Nanobody mutants against a bacterial STAS domain-containing protein

The target, a bacterial STAS domain-containing protein: MFEVEALVAKNRLVVRLWGDLTADEARRVGDAAVAAIDRLRPRFDLLSDLKGVTSLCSESTVQMRRIMEAAKARGFRRVVRVVGRSAEAALVFERTSREMGYDAYLAFSLEEAERLLDVGAP

The starting nanobody, numbered sequentially along its chain: EVQLVESGGRLVRTGGSLRLSCAASGSILNFLQIGWFRQAPGKEREVVALIRRDDGSPWHADFVKGRFTISRDNAKNTVYLQMNSLKPEDTAVYYCAAFFPDDPRYYWGQGTQVTVSS

Folding the sequences together gives this model.
Amino acid sequence: MFEVEALVAKNRLVVRLWGDLTADEARRVGDAAVAAIDRLRPRFDLLSDLKGVTSLCSESTVQMRRIMEAAKARGFRRVVRVVGRSAEAALVFERTSREMGYDAYLAFSLEEAERLLDVGAP
Amino acid sequence: EVQLVESGGRLVRTGGSLRLSCAASGSILNFLQIGWFRQAPGKEREVVALIRRDDGSPWHADFVKGRFTISRDNAKNTVYLQMNSLKPEDTAVYYCAAFFPDDPRYYWGQGTQVTVSS
């Protein structure tokens, strides 16, 4: 399952994933996130909430790259990733981030991530 | 600029214990989180444990839970990783890393080698 939201007032993309992410869901996340990026200004922040993810598929990596290529083209500022207890999900996204040449701040709750982005300007 | 220096890596036997240290040369209060990553030969670098600035709460990856404990000593500007019940698969270069708000990326130490023999 997923939610994708462009918080235009905060200049923030929010992507939330939970449960078992199917290939079809991964593609829909990619479509929604790329569309949401078009509604944001350059230097937007990306909040990726993975706390509830139980499993990913190879299409998840493909769509993450697609989203981040669009984010780079628009000009993102920073990424915050909310991680849960599943080390596998965190490792997949951290590996992809390193391959694409950026780092994400690892937060342990959505509230921590929002607090960081609301108060601490990059 | 903060520099991170790891120490304590060495050869130990399976079942043994080891404590790693990471000394920060700059103000520890300037980072949002600090912790330990590791990279075994031919493998991807992976997060082992993190501790955050604001509440000092630790986080440990599932593959080390119950065996490794991250802690910090703010007076010494130092972060520790206590590693117990070591296994051969824990063999890796262990890196200290800190995330700063002004430059949103990890700053890395040079690493310390941990080798666990059978």
């Amino acid at each position: 399952m997923f939610e994708v939201e462009a918080l235009v007032a905060k200049n923030r993309l929010v992507v939330r994933l939970w449960g078992d992410l199917t290939a079809d869901e991964a593609r829909r996340v990619g479509d929604a996130a790329v569309a949401a990026i078009d509604r944001l200004r350059p230097r937007f922040d990306l909040l990726s909430d993975l706390k509830g993810v139980t499993s990913l598929c190879s299409e998840s990596t493909v769509q993450m790259r697609r989203i981040m290529e669009a984010a780079k083209a628009r000009g993102f500022r920073r990424v915050v990733r909310v991680v849960g207890r599943s080390a596998e999900a965190a490792l997949v996204f951290e590996r992809t981030s390193r391959e694409m040449g950026y780092d994400a701040y690892l937060a342990f709750s959505l509230e921590e991530a929002e607090r960081l982005l609301d108060v601490g300007a990059p | 600029e903060v520099q991170l220096v790891e120490s304590g890596g060495r050869l130990v036997r399976t079942g043994g214990s080891l404590r790693l240290s990471c000394a920060a040369s700059g103000s520890i209060l300037n980072f949002l989180q600090i912790g330990w990553f590791r990279q075994a030969p031919g493998k991807e670098r992976e997060v082992v444990a993190l501790i955050r600035r604001d509440d000092g709460s630790p986080w440990h990856a599932d593959f080390v839970k119950g065996r490794f404990t991250i802690s910090r000593d703010n007076a010494k500007n130092t972060v520790y990783l206590q590693m117990n019940s070591l296994k051969p698969e824990d063999t890796a270069v262990y890196y200290c890393a800190a995330f700063f708000p002004d430059d949103p990326r990890y700053y890395w130490g040079q690493g310390t080698q941990v080798t666990v023999s059978s």

All structures and effects on binding were computed rather than measured, so they may be mistaken.

1. The mutations L32N, Q33I and R105G were together predicted to be harmless. The starting nanobody, which served as the template, had no reliable pose. In the mutant, N32 hydrogen-bonded to target E94, I33 lay against target L106, and G105 grazed target R98. These contacts brought no clear advantage, so the template stayed.

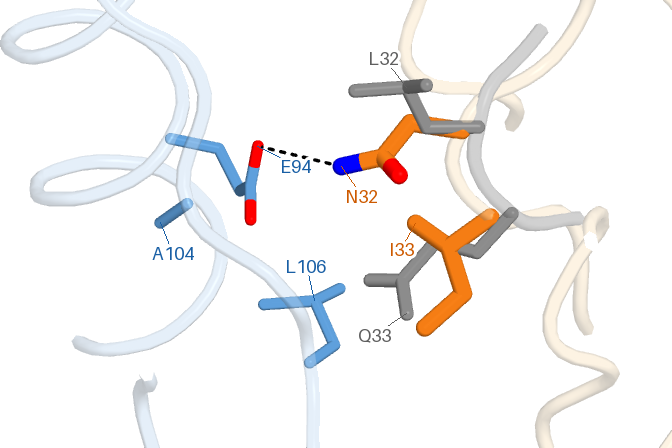
L32N and Q33I near target E94 and L106, with the old binder laid onto the new pose (old side chains gray, new orange, target blue). Each close-up shows one of several predicted models, with close polar atoms joined by dashes; only those that persist from model to model count as bonds in the text.

2. R52Y, in CDR2, was predicted to be harmful and was dropped. Neither the arginine nor the tyrosine version could be placed with confidence, so no contacts explained the cost of the aromatic ring.

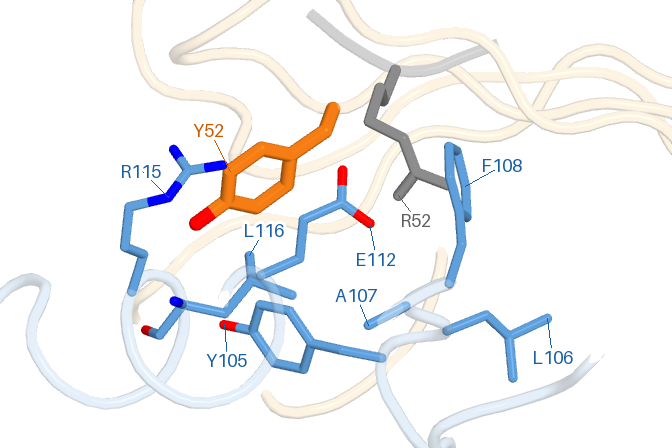
R52Y with target F108, E112 and R115.

3. At the same position, R52N was predicted to be helpful and became the template. The nanobody now had a defined pose, with N52 hydrogen-bonding to target Y105 and E112 and resting against F108 and E112. An amide can both donate and accept hydrogen bonds, which plausibly suited the neighboring hydroxyl and carboxylate.

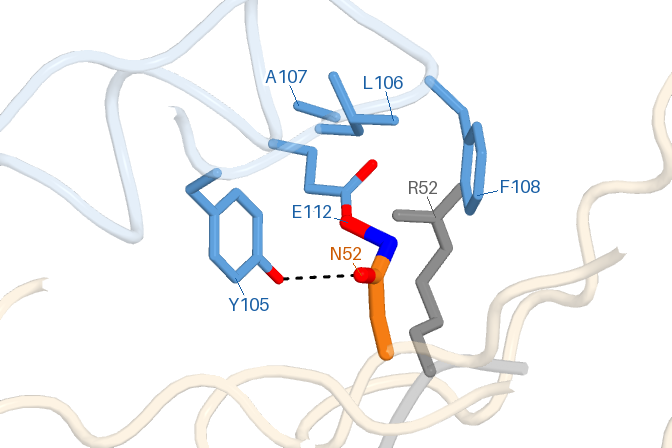
R52N among target Y105, F108 and E112.

4. F99Y, in CDR3, came out as neutral in the prediction and was not kept. F99 had packed against target D103 and Y105. Tyrosine also reached target A104 and hydrogen-bonded to the D103 backbone, but binder L32 lost its backbone hydrogen bond to target Y105. Gain and loss may have cancelled.

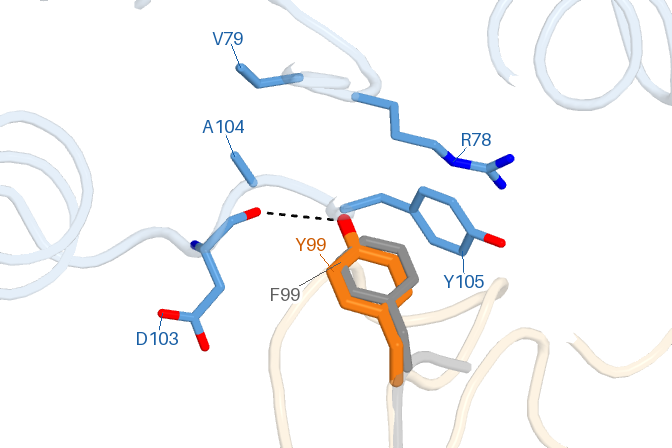
F99Y beside target D103, A104 and Y105.

5. Combining L32A, N52A and P58A was predicted to be very harmful, and the pose became uncertain. In the template, L32 contacted target Y105 and L116, N52 hydrogen-bonded to target Y105 and E112, and P58 brushed target F108. The alanines probably removed packing and polar anchoring together, though no single mutation could be blamed.

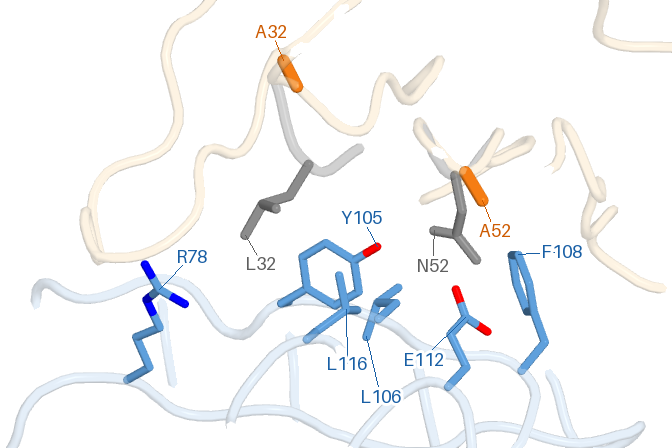
N52A and L32A laid onto the template's pose, near target Y105, E112 and L116.

6. The mutant carrying L32A, Q33G and Y106D was also predicted to be very harmful, with no dependable pose. Binder L32 and Q33 had both touched target Y105, Q33 had hydrogen-bonded to the target L106 backbone, and binder Y106 had leaned on target D103. Lost packing or repulsion between the aspartates could have contributed.

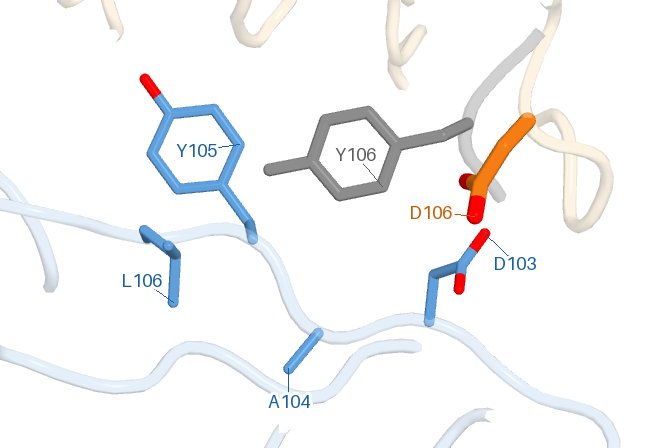
Y106D laid onto the template's pose, near target D103 and A104.

7. For R105Q alone, in CDR3, the predicted effect was harmful. Arginine had only skimmed target D103, yet the mutant could not be placed reliably. Losing a positive charge near that acid might have mattered, but so faint a contact explained little.

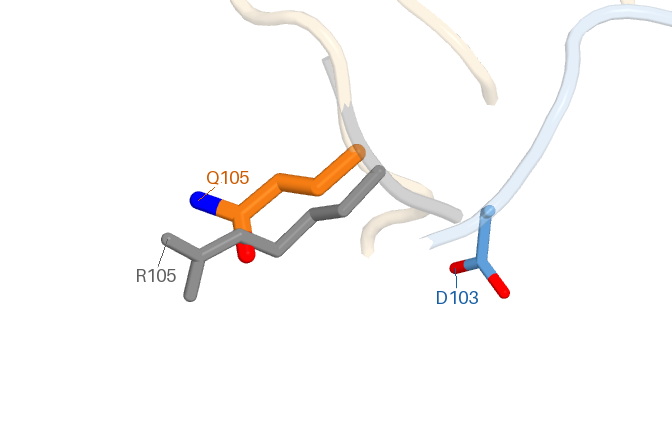
R105Q next to target D103.

8. P101A, also in CDR3, was predicted to be harmless and left the template unchanged. The proline backbone had hydrogen-bonded to target R78, whereas alanine hardly reached it. Neither that bond nor the rigid ring seemed essential.

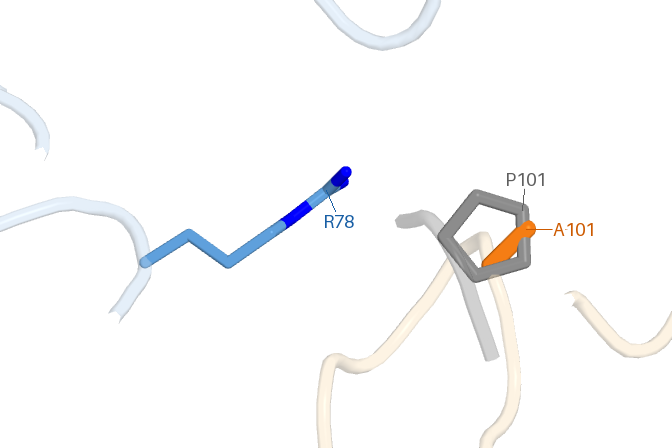
P101A beside target R78.

9. Together, Q33L, W59H and Y106G were predicted to be severely harmful, leaving no trustworthy pose. Leucine lacked the amide that Q33 offered to the target L106 backbone, histidine had less surface than W59 for target V83 and F108, and glycine removed the ring beside target D103. Any of these losses could have been responsible.

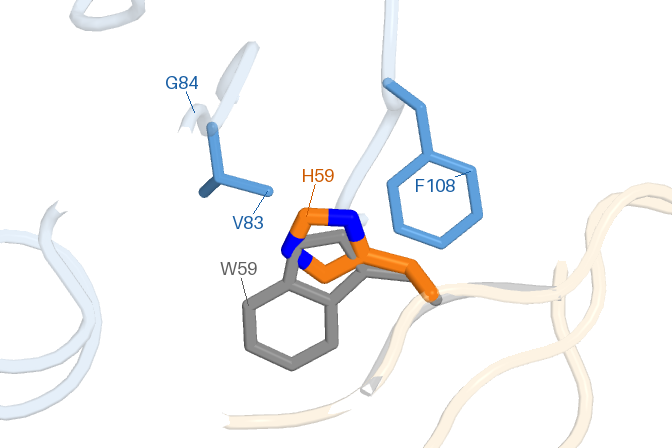
W59H laid onto the template's pose, near target V83, G84 and F108.

10. P101W was predicted to be very helpful and was carried forward. Tryptophan kept proline's backbone hydrogen bond to target R78 and added packing against target R78, V80, Y105, L116, L117 and A121. Since alanine had changed little, the gain likely came from the large indole covering this mostly hydrophobic patch. That apparently outweighed the loss of the backbone hydrogen bond from binder L32 to target Y105.

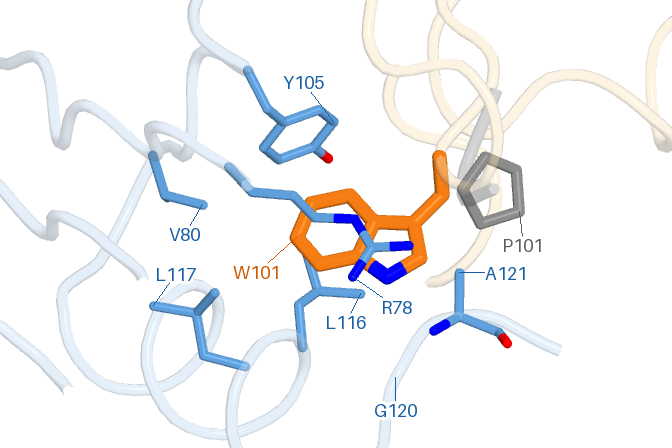
P101W among target R78, V80, Y105, L116 and L117.

11. On the new template, the reversal N52R was predicted to be neutral and was not adopted. Asparagine's hydrogen bonds to target Y105 and E112 gave way to a salt bridge with E112, while contact with F108 remained. The nearby positive charge of target R115 may have offset the bridge. Asparagine's earlier advantage thus depended on context, perhaps fading once W101 anchored the pose.

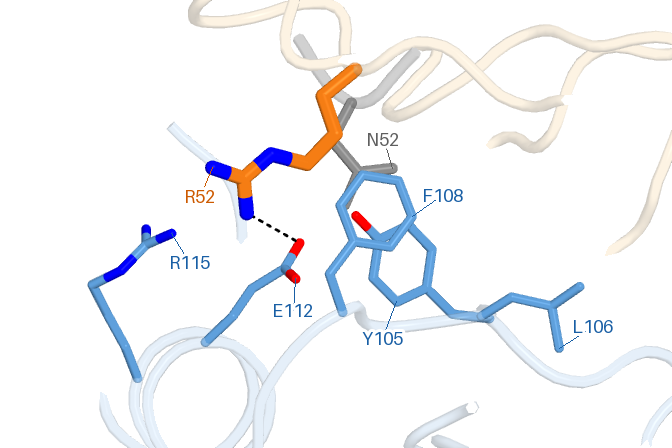
N52R with target F108, E112 and R115.

12. In CDR1, L32F had a harmful predicted effect. Leucine had fitted against target Y105, L116 and A121, and phenylalanine held on to Y105 and L116 but lost A121. A flat, rigid ring probably matched this spot less well than a branched aliphatic chain.

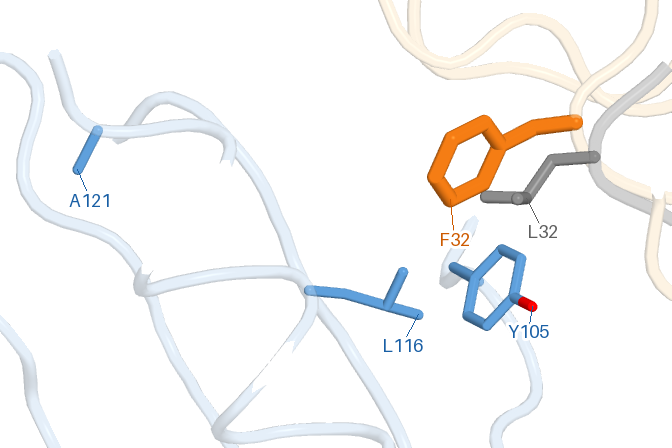
L32F near target Y105, L116 and A121.

13. F99L was predicted to be harmful too. Phenylalanine had spanned target D103, A104 and Y105, but leucine reached only Y105. Binder L32 also lost target L116, and W101 lost target R78 and V80. New contacts from binder N52, P104 and R105 did not compensate, suggesting that the ring helped seat its hydrophobic neighbors.

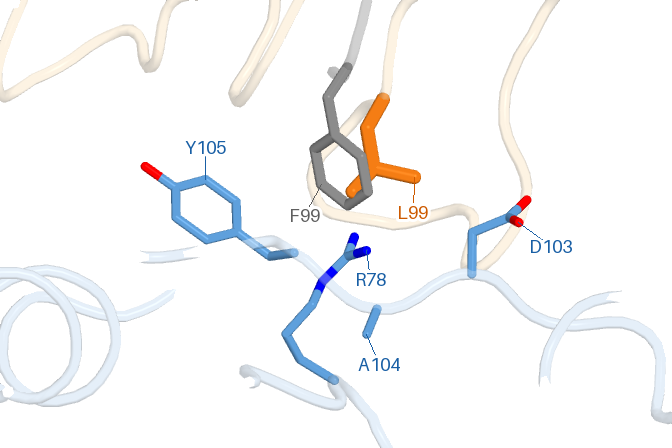
F99L with target R78, D103, A104 and Y105.

14. The combination of N52R, P104Q and R105Q was predicted to be helpful and became the template. R52 again traded hydrogen bonds for a salt bridge with target E112, close to R115. Q104 and Q105 touched target R78 and D103, respectively, as their predecessors had. Binder S57 gained contact with target F108, while W101 lost its backbone hydrogen bond to target R78. Alone, N52R had been neutral, and R105Q harmful on an earlier template, so the benefit may have come from P104Q or from the combination. The contacts did not settle which.

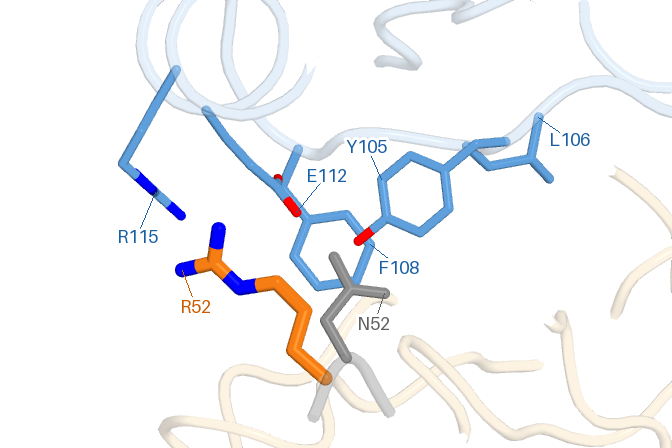
N52R near target Y105, F108, E112 and R115.

15. The prediction for L32Y was harmful. Tyrosine retained leucine's contacts with target Y105 and L116 and extended to P122, but binder D62 lost its salt bridge with target R85. As with phenylalanine, the ring seemed a poorer fit, here possibly shifting the nanobody enough to disturb a framework contact.

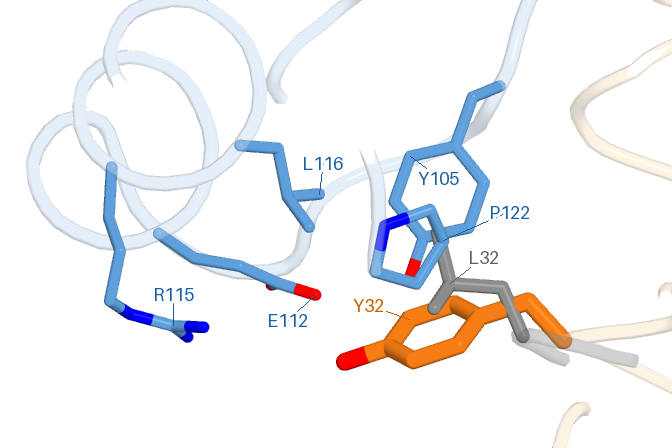
L32Y beside target Y105, L116 and P122.

16. Q33V, R52W and Q105Y were jointly predicted to be very harmful, and no convincing pose remained. Valine could not reproduce the side-chain hydrogen bond from Q33 to the target L106 backbone, tryptophan could not form a salt bridge with target E112, and tyrosine added bulk where Q105 had met target D103. Their separate effects were unresolved.

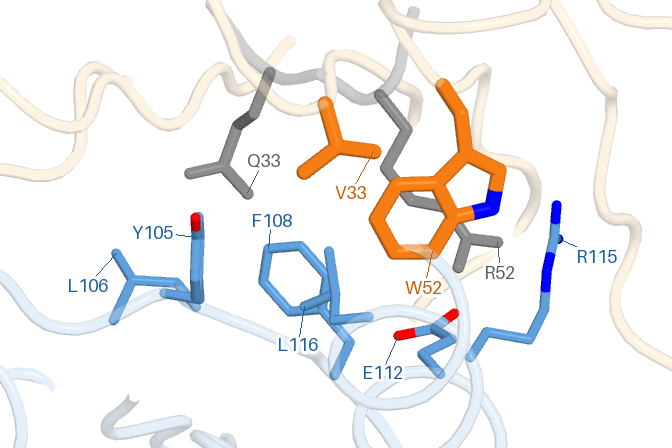
R52W and Q33V with target Y105, L106, F108 and E112.

The best design overall was mutant 14, which differed from the start by P101W, P104Q and R105Q, position 52 having returned to arginine. It was predicted to bind far better than the start, with moderate confidence in the modelled interface.

Its sequence: EVQLVESGGRLVRTGGSLRLSCAASGSILNFLQIGWFRQAPGKEREVVALIRRDDGSPWHADFVKGRFTISRDNAKNTVYLQMNSLKPEDTAVYYCAAFFWDDQQYYWGQGTQVTVSS

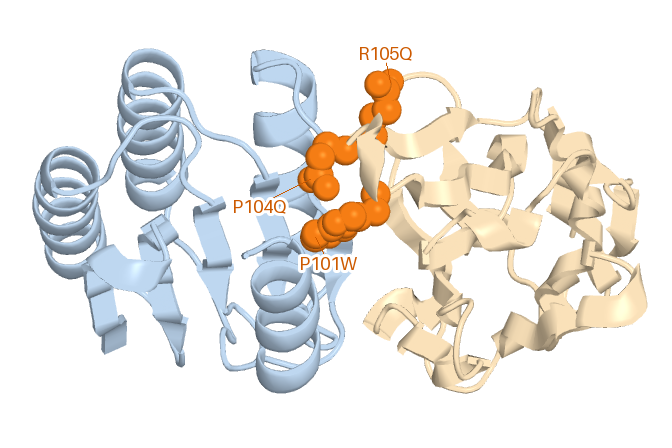
The whole final complex, with the target pale blue, the binder pale orange and side chains that differ from the start as orange spheres.

The predictions favored, above all, hydrophobic coverage of the surface around target V80, Y105, L116 and L117. On the binder, that meant a large tryptophan at 101, an aromatic ring at 99 (phenylalanine or tyrosine), and leucine at 32. Binder L50 and W59 extended the packing to target F108.

Polar contacts surrounded this core. Binder position 52 did best with a partner for target E112, either asparagine or, once W101 was present, arginine. Binder Q33 hydrogen-bonded to the target L106 backbone, and binder Y106 engaged target D103. The glutamines at binder 104 and 105 were favored only as part of a combination. In the framework, acidic E44 paired with target R95 and R98, and D62 with target R85, although neither was varied.

The predictions argued against aromatic rings at binder 32, leucine at 99, and probably aromatic residues at 52. Mutants that replaced several interface residues among L32, Q33, W59, Y106 and position 52 lost an established pose, so these are best preserved as a group, even though the individual roles of Q33, W59 and Y106 were never isolated.